# Minibinder variants against a DUF3848 domain-containing protein

The target is a DUF3848 domain-containing protein from Blautia.

Target sequence: MGVKQDYLMRMINDIVRGLALVLTGKKEVRYELPQEQERTEEENLYARILEMADRGEINEAENILLGDFPENTPDYGIMVADFYQHLDEFDDDFLEEHDYSREEILEGLESLAEEYGLTES

Starting binder: PLSEEEKEAIRKRLKKEFEEQFLEYRAKYGYGEIGLRKALAATWLEFAPGASDFEREVLEERREELKEKYQ

This is the structural model for those sequences.
């Protein structure tokens, strides 16, 4: 309920809306996982990454997604945007308990936007 | 609270400034569909942070107007 956290959530939403336009041409971006039997190897890995985050292994999940994910994965940018939206749904206490923060969500999304040339420093 | 006169001034200014910045980004990113998306997104990211609720509504409206105008 803090003013700073509201500000961060607003900034996160603003970046997501910019990324959604680039990645999908729409106002929203989410990655829809198929039923388990219909998933690619990359989608199985992404599902495990989301499960890791749900268990509180947030930094570990992020490291795998950003640093150890198969190259040429279809819609990888959408997965990354979806991942950070997933993390943004956690409350502040859960993030803090697991050595993470809403500021890091914002930083991750800012880095993704920079990769797409949407921000300049 | 904002008067109707103040709102109209803000709307006119923001819509003009948004299009000017968008056109600069479009020259950078190109004139195809991907370039349009990137230019709109980059412009949005420059204006939306720090915008009031009213200003954000104007910016969203303008983004859609330009998307239709230049597609």
């Amino acid at each position: 309920m803090g003013v700073k956290q509201d500000y961060l959530m607003r900034m996160i939403n603003d970046i997501v809306r910019g990324l959604a336009l680039v990645l999908t041409g729409k106002k929203e971006v989410r990655y829809e996982l198929p039923q388990e039997q219909e998933r690619t190897e990359e989608e199985n890995l992404y599902a495990r990454i989301l499960e890791m985050a749900d268990r509180g292994e947030i930094n570990e999940a992020e490291n795998i997604l950003l640093g150890d994910f198969p190259e040429n994965t279809p819609d990888y940018g959408i997965m990354v945007a979806d991942f950070y939206q997933h993390l943004d749904e956690f409350d502040d206490d859960f993030l803090e308990e697991h050595d993470y923060s809403r500021e890091e969500i914002l930083e991750g999304l800012e880095s993704l936007a920079e990769e797409y040339g949407l921000t300049e420093s | 609270p904002l008067s109707e006169e103040e709102k109209e001034a803000i709307r006119k200014r923001l819509k003009k400034e948004f299009e000017e910045q968008f056109l600069e980004y479009r020259a950078k990113y190109g004139y195809g569909e991907i370039g349009l998306r990137k230019a709109l997104a980059a412009t949005w990211l420059e204006f939306a942070p720090g915008a009031s609720d009213f200003e954000r509504e104007v910016l969203e409206e303008r983004r859609e107007e330009l998307k239709e105008k230049y597609q």

Every structure and binding effect described here is predicted by computation rather than measured.

## Binder helix 2

What does L45P+A51S, in the binder's helix 2 and the following loop, do to the starting design? It comes out behind in the prediction. Binder L45 rests against target I15 and L118, and A51 grazes target R10, but the variant cannot be placed reliably. Proline may disturb the helix and sacrifice nonpolar packing, though neither replacement is tested alone.

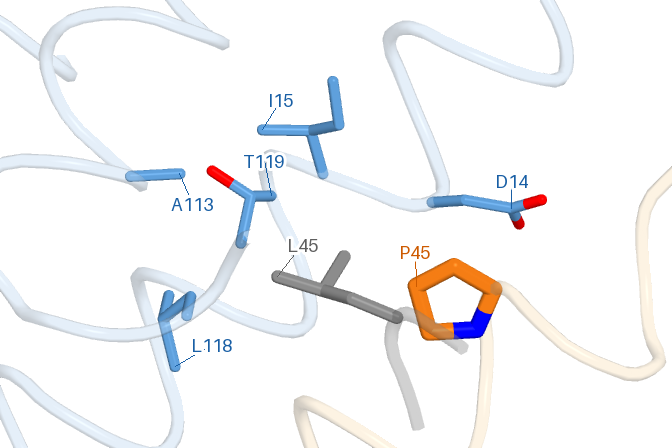
Binder L45P near target I15 and L118, with the old side chain gray, the new one orange and target residues blue. Each close-up shows one of several predicted models, with close polar atoms joined by dashes; the description keeps to bonds found in a majority of the models.

How does R37P+L45G fare, with both replacements in helix 2? It is predicted to bind more weakly than the start. Binder R37 originally lies against target L21, V22 and G25. The new arrangement is uncertain, but two packing side chains are gone, and both proline and glycine tend to destabilize helices.

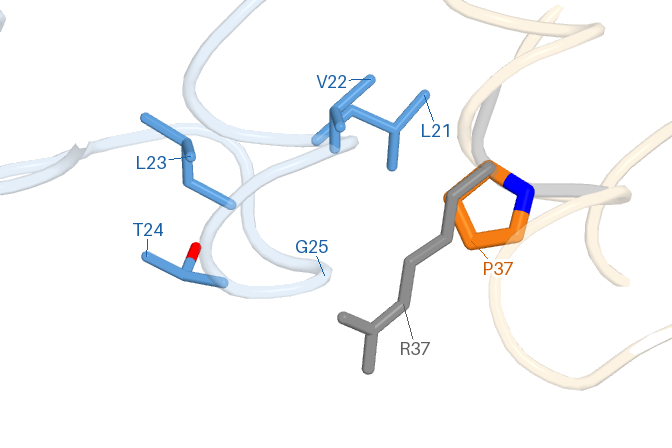
Binder R37P, overlaid on the earlier pose, near target L21, V22 and G25.

## The charged side of helix 3

Does R56K, exchanging one positive residue for another in helix 3, matter? It comes out far ahead in the prediction and becomes the best design so far. Both side chains form a salt bridge with target D14 near the positive target R10, but only arginine presses against R10. The smaller lysine may ease that crowding of like charges.

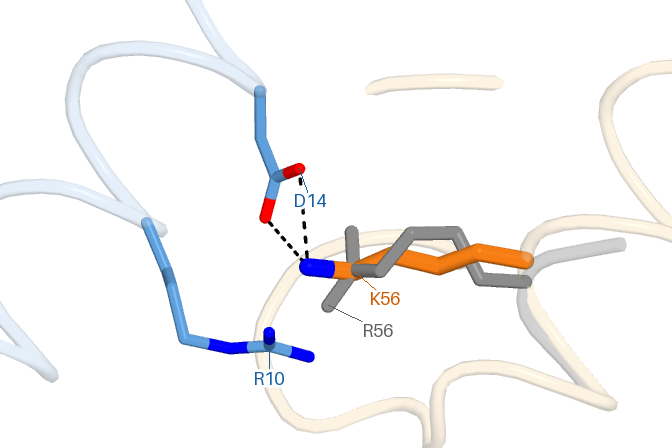
Binder R56K beside target R10 and D14.

What follows from changing two helix 3 charges with K56E+E60Q? Predicted binding is much weaker, with no dependable model of the complex. Binder K56 pairs with target D14, and binder E60 with target R17 and K27. Reversing one charge and neutralizing the other plausibly costs these attractions.

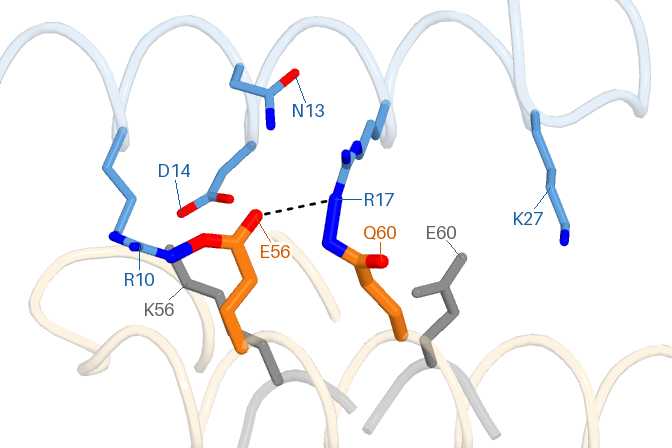
Binder K56E+E60Q with target R10, D14, R17 and K27.

## Around the target's helix and adjoining loop

Where does R37G+E60F, spanning helices 2 and 3, land? It falls far behind in the prediction. Glycine removes the side chain lying along target L21, V22 and G25, while phenylalanine cannot form salt bridges with target R17 and K27. Either could contribute, and the variant's own contacts are unresolved.

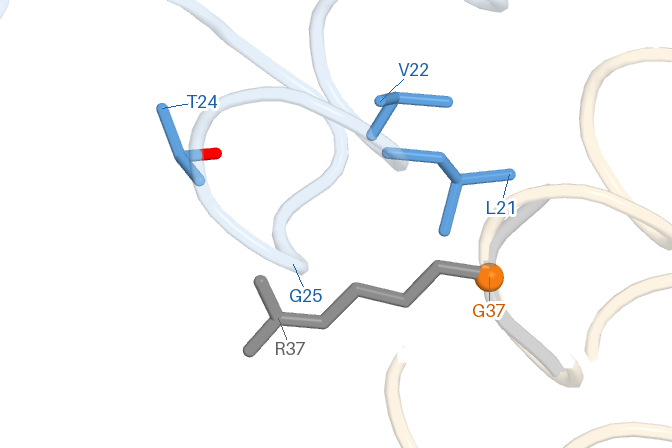
Binder R37G, overlaid on the earlier pose, near target L21, V22 and G25.

What about R37K+A42L, within helix 2? This pair is predicted to bind much more weakly. Lysine keeps the charge of binder R37 but changes its shape, and leucine enlarges a side chain touching target L118. With no trustworthy placement of the variant, contacts do not explain the loss.

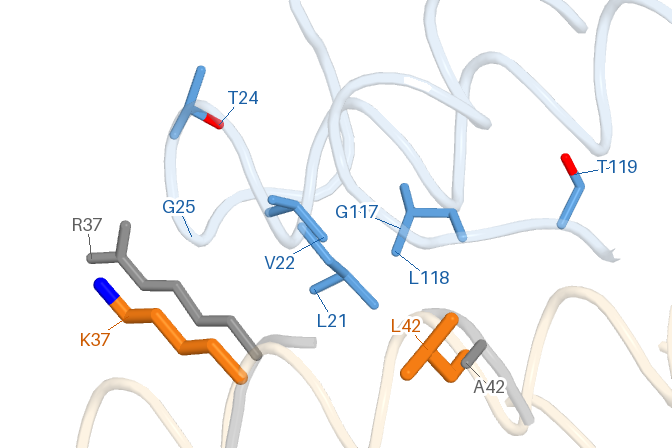
Binder R37K+A42L with target L21, V22, G25 and L118.

How does R37L+E60G compare with the best design so far? It comes out behind in the prediction. Binder L37 still meets target L21 and G25 but misses V22, and G60 loses the salt bridges to target R17 and K27. This round cannot separate the two effects.

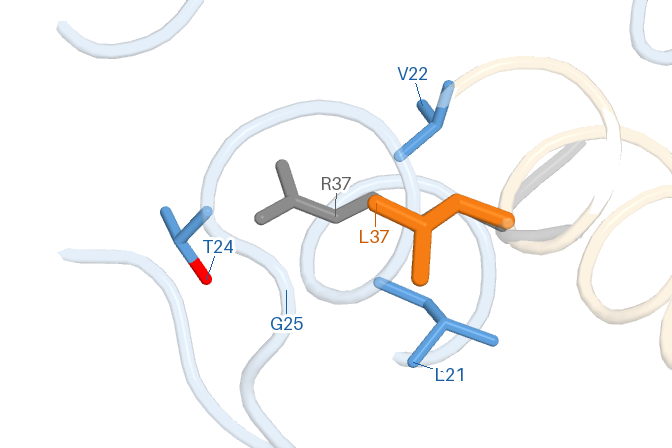
Binder R37L beside target L21, V22 and G25.

What happens with K7R+R37Q, in helices 1 and 2? The prediction puts it far behind, without settling how it sits on the target. Binder K7 has no lasting target contact, so disturbed packing at position 37 is the likelier cause, though it is not isolated here.

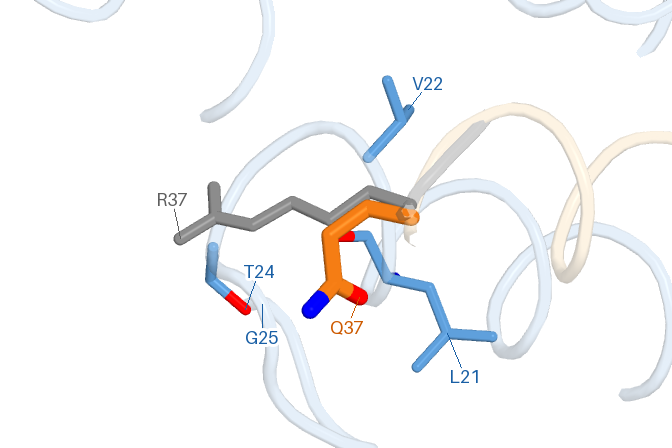
Binder R37Q beside target L21, V22 and G25.

Does A48S+E60L, in helices 2 and 3, shift the outcome? The variant is predicted to bind much more weakly. Serine adds a polar group where binder A48 touches target D14, and leucine removes the charge facing target R17 and K27. The modelled complex is too uncertain to show which matters.

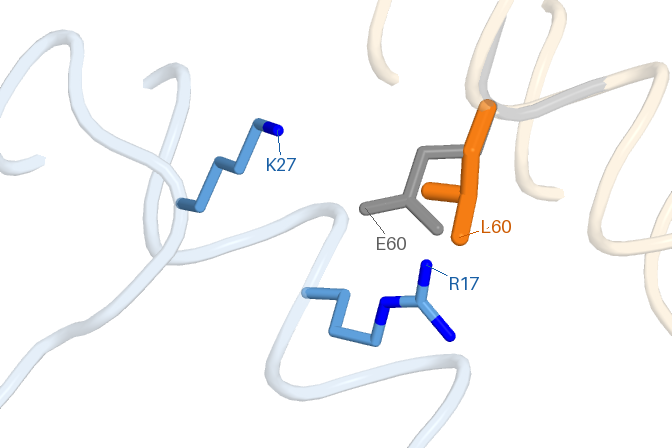
Binder E60L, overlaid on the earlier pose, near target R17 and K27.

What does R37V do by itself? It comes out far behind in the prediction, with no reliable bound arrangement. This round isolates binder position 37. Short, branched valine probably cannot match arginine's reach along target L21, V22 and G25, and it is also less suited to a helix.

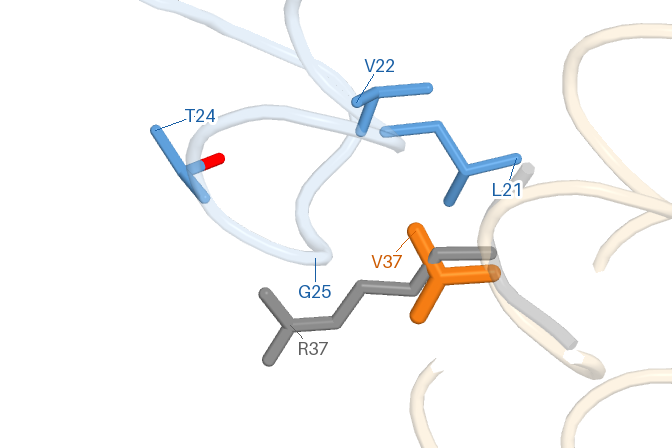
Binder R37V beside target L21, V22 and G25.

How does the binder respond to K28R+W44Q, in helices 1 and 2? Predicted binding becomes much weaker. Binder K28 forms a salt bridge with target E120, while W44 hydrogen-bonds to the backbone of target D14 and leans on target R17. The new contacts are unknown, but since arginine preserves lysine's charge, losing the broad tryptophan ring seems the likelier problem.

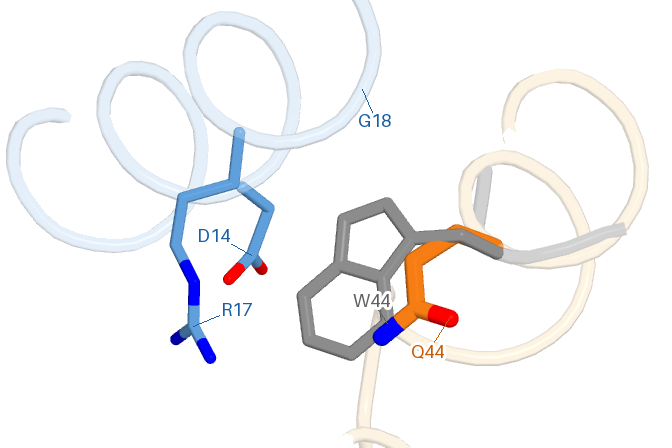
Binder W44Q, overlaid on the earlier pose, near target D14, R17 and G18.

## Helix 3 and the target's arginines

What comes of placing two nonpolar residues in helix 3 with E60L+R63I? The pair is predicted to bind much more tightly and joins R56K in the best design so far. Binder L60 trades its salt bridges for packing against target R17. I63 keeps the contact with target L21 while removing a positive charge near target R17, and binder W44 gains packing against target D14. Since E60L also appears in a losing pair, relief of repulsion at position 63 is a plausible but unproven explanation.

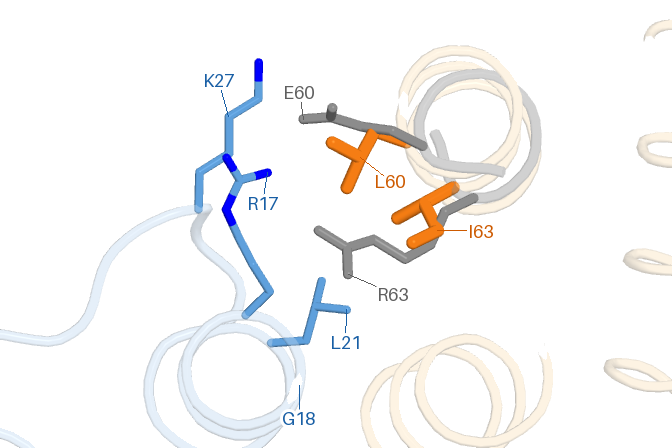
Binder E60L+R63I with target R17, L21 and K27.

Does the more polar L60H make a difference? It comes out about level in the prediction, so L60 stays. Histidine lies against target R17 as leucine does. Binder E64 gains a salt bridge to target R17 and binder R37 reaches target T24, yet these additions bring no clear advantage.

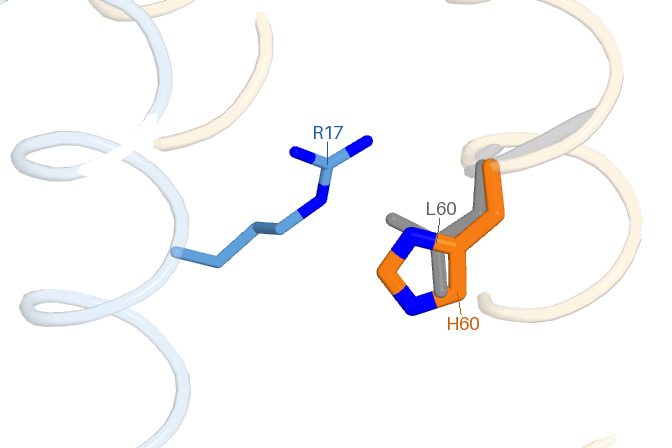
Binder L60H beside target R17.

What is the effect of K56N+E64P, both in helix 3? The variant is predicted to bind more weakly. Binder N56 loses the salt bridge to target D14 and only brushes target R10. Proline gives up a faint contact with target K27 and may distort the helix. New hydrogen bonds from binder R37 to the target L23 backbone, and from the binder A51 backbone to target R10, apparently do not compensate.

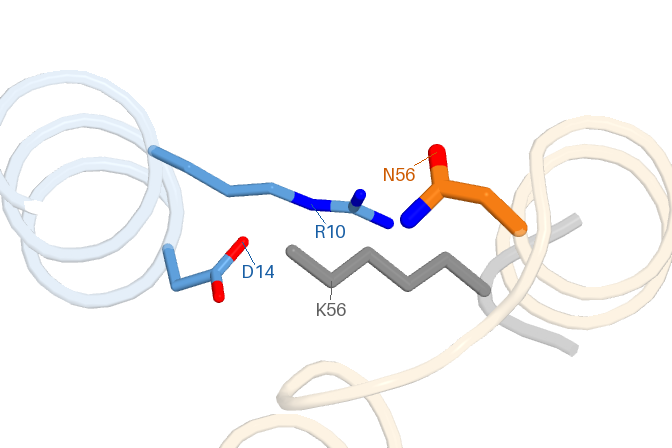
Binder K56N beside target R10 and D14.

## The nonpolar surface at target L21 and L118

How does L45A+L60M, in helices 2 and 3, turn out? It trails far behind in the prediction. Binder M60 still contacts target R17, but A45 loses target I15 and scarcely reaches L118. Binder R37 and A41 also leave target L21 while gaining neighboring contacts. A gap left by shrinking L45 is the more likely cause.

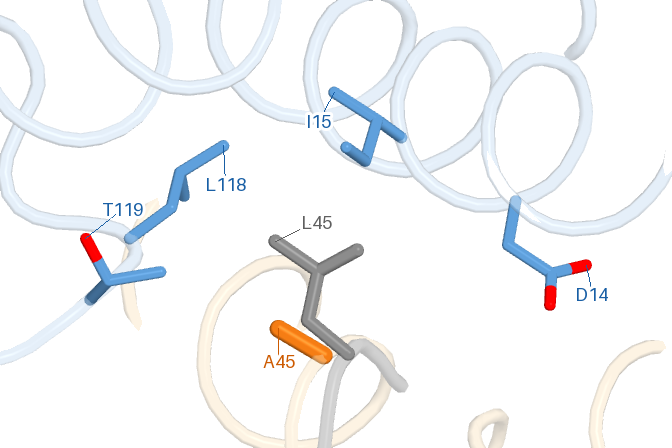
Binder L45A near target I15 and L118.

What does enlarging two helix 2 side chains with L40F+A42L do? It comes out ahead in the prediction, and both replacements are kept. Glancing contacts become full packing, with binder F40 against target L21 and binder L42 against target L118. Meanwhile, binder R37 and A41 lose target L21, R37 gains target L23 and T24, and binder Y29 moves its hydrogen bond from target G117 to E120. Fuller coverage of the two leucines probably helps, though the credit belongs to the pair.

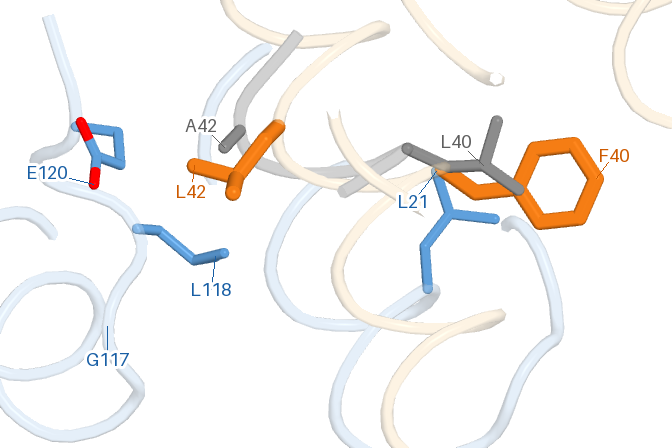
Binder L40F+A42L with target L21 and L118.

## Target R17 and K27

How do two aspartates in helix 3, L60D+E64D, fare? They are predicted to tighten binding and are carried forward. Where L60 only packs, binder D60 forms salt bridges with target R17 and K27. Binder D64 also pairs with K27, whereas E64 has no stable contact in the preceding design. Binder I63 gains contact with K27 too, while binder K28 loses its bridge to target E120. Short acidic side chains appear to suit this positive patch.

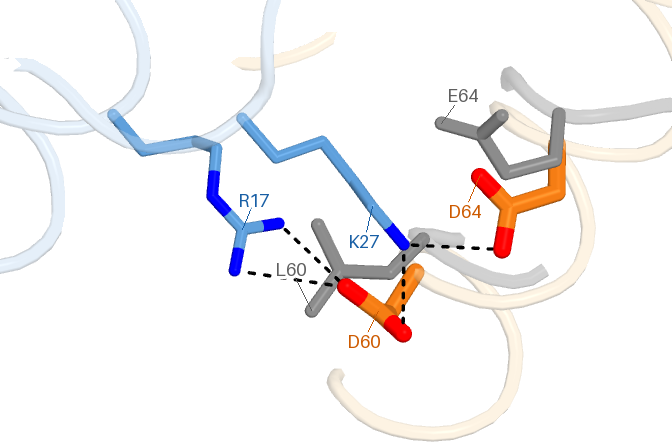
Binder L60D+E64D with target R17 and K27.

## The whole interface

The best design overall carries L40F+A42L+R56K+E60D+R63I+E64D relative to the start. It is predicted to bind much more tightly, and its interface is modelled with confidence.

Final binder: PLSEEEKEAIRKRLKKEFEEQFLEYRAKYGYGEIGLRKAFALTWLEFAPGASDFEKEVLDERIDELKEKYQ

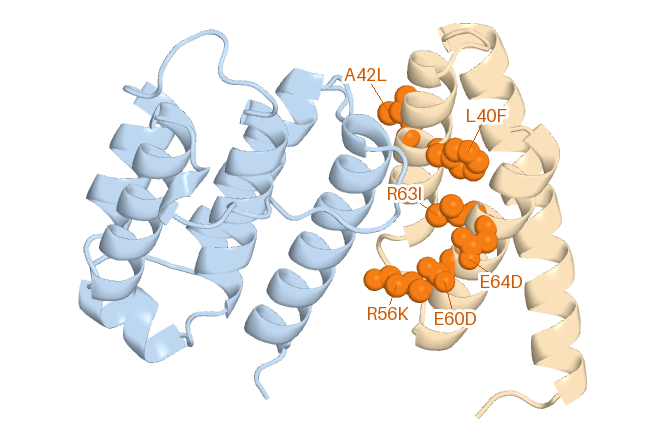
The final complex, with the target pale blue, the binder pale orange and side chains that differ from the start as orange spheres.

On binder helix 2, the predictions favor large nonpolar side chains: F40 against target L21, and L42 and L45 against target L118. They also favor keeping the long R37 along target V22 through G25, and the aromatic W44 beside target D14 and R17.

On helix 3, they favor lysine at 56 facing target D14, uncharged isoleucine at 63 against target L21, and aspartates at 60 and 64 toward the target's R17 and K27 patch. Position 60 allows some variety, with leucine and histidine faring alike.

The predictions argue against replacing binder R37 or W44, shrinking L45, removing the positive charge at 56, or putting proline or glycine in the contacting helices. Much of this evidence comes from paired replacements, so it supports combinations more firmly than individual residues.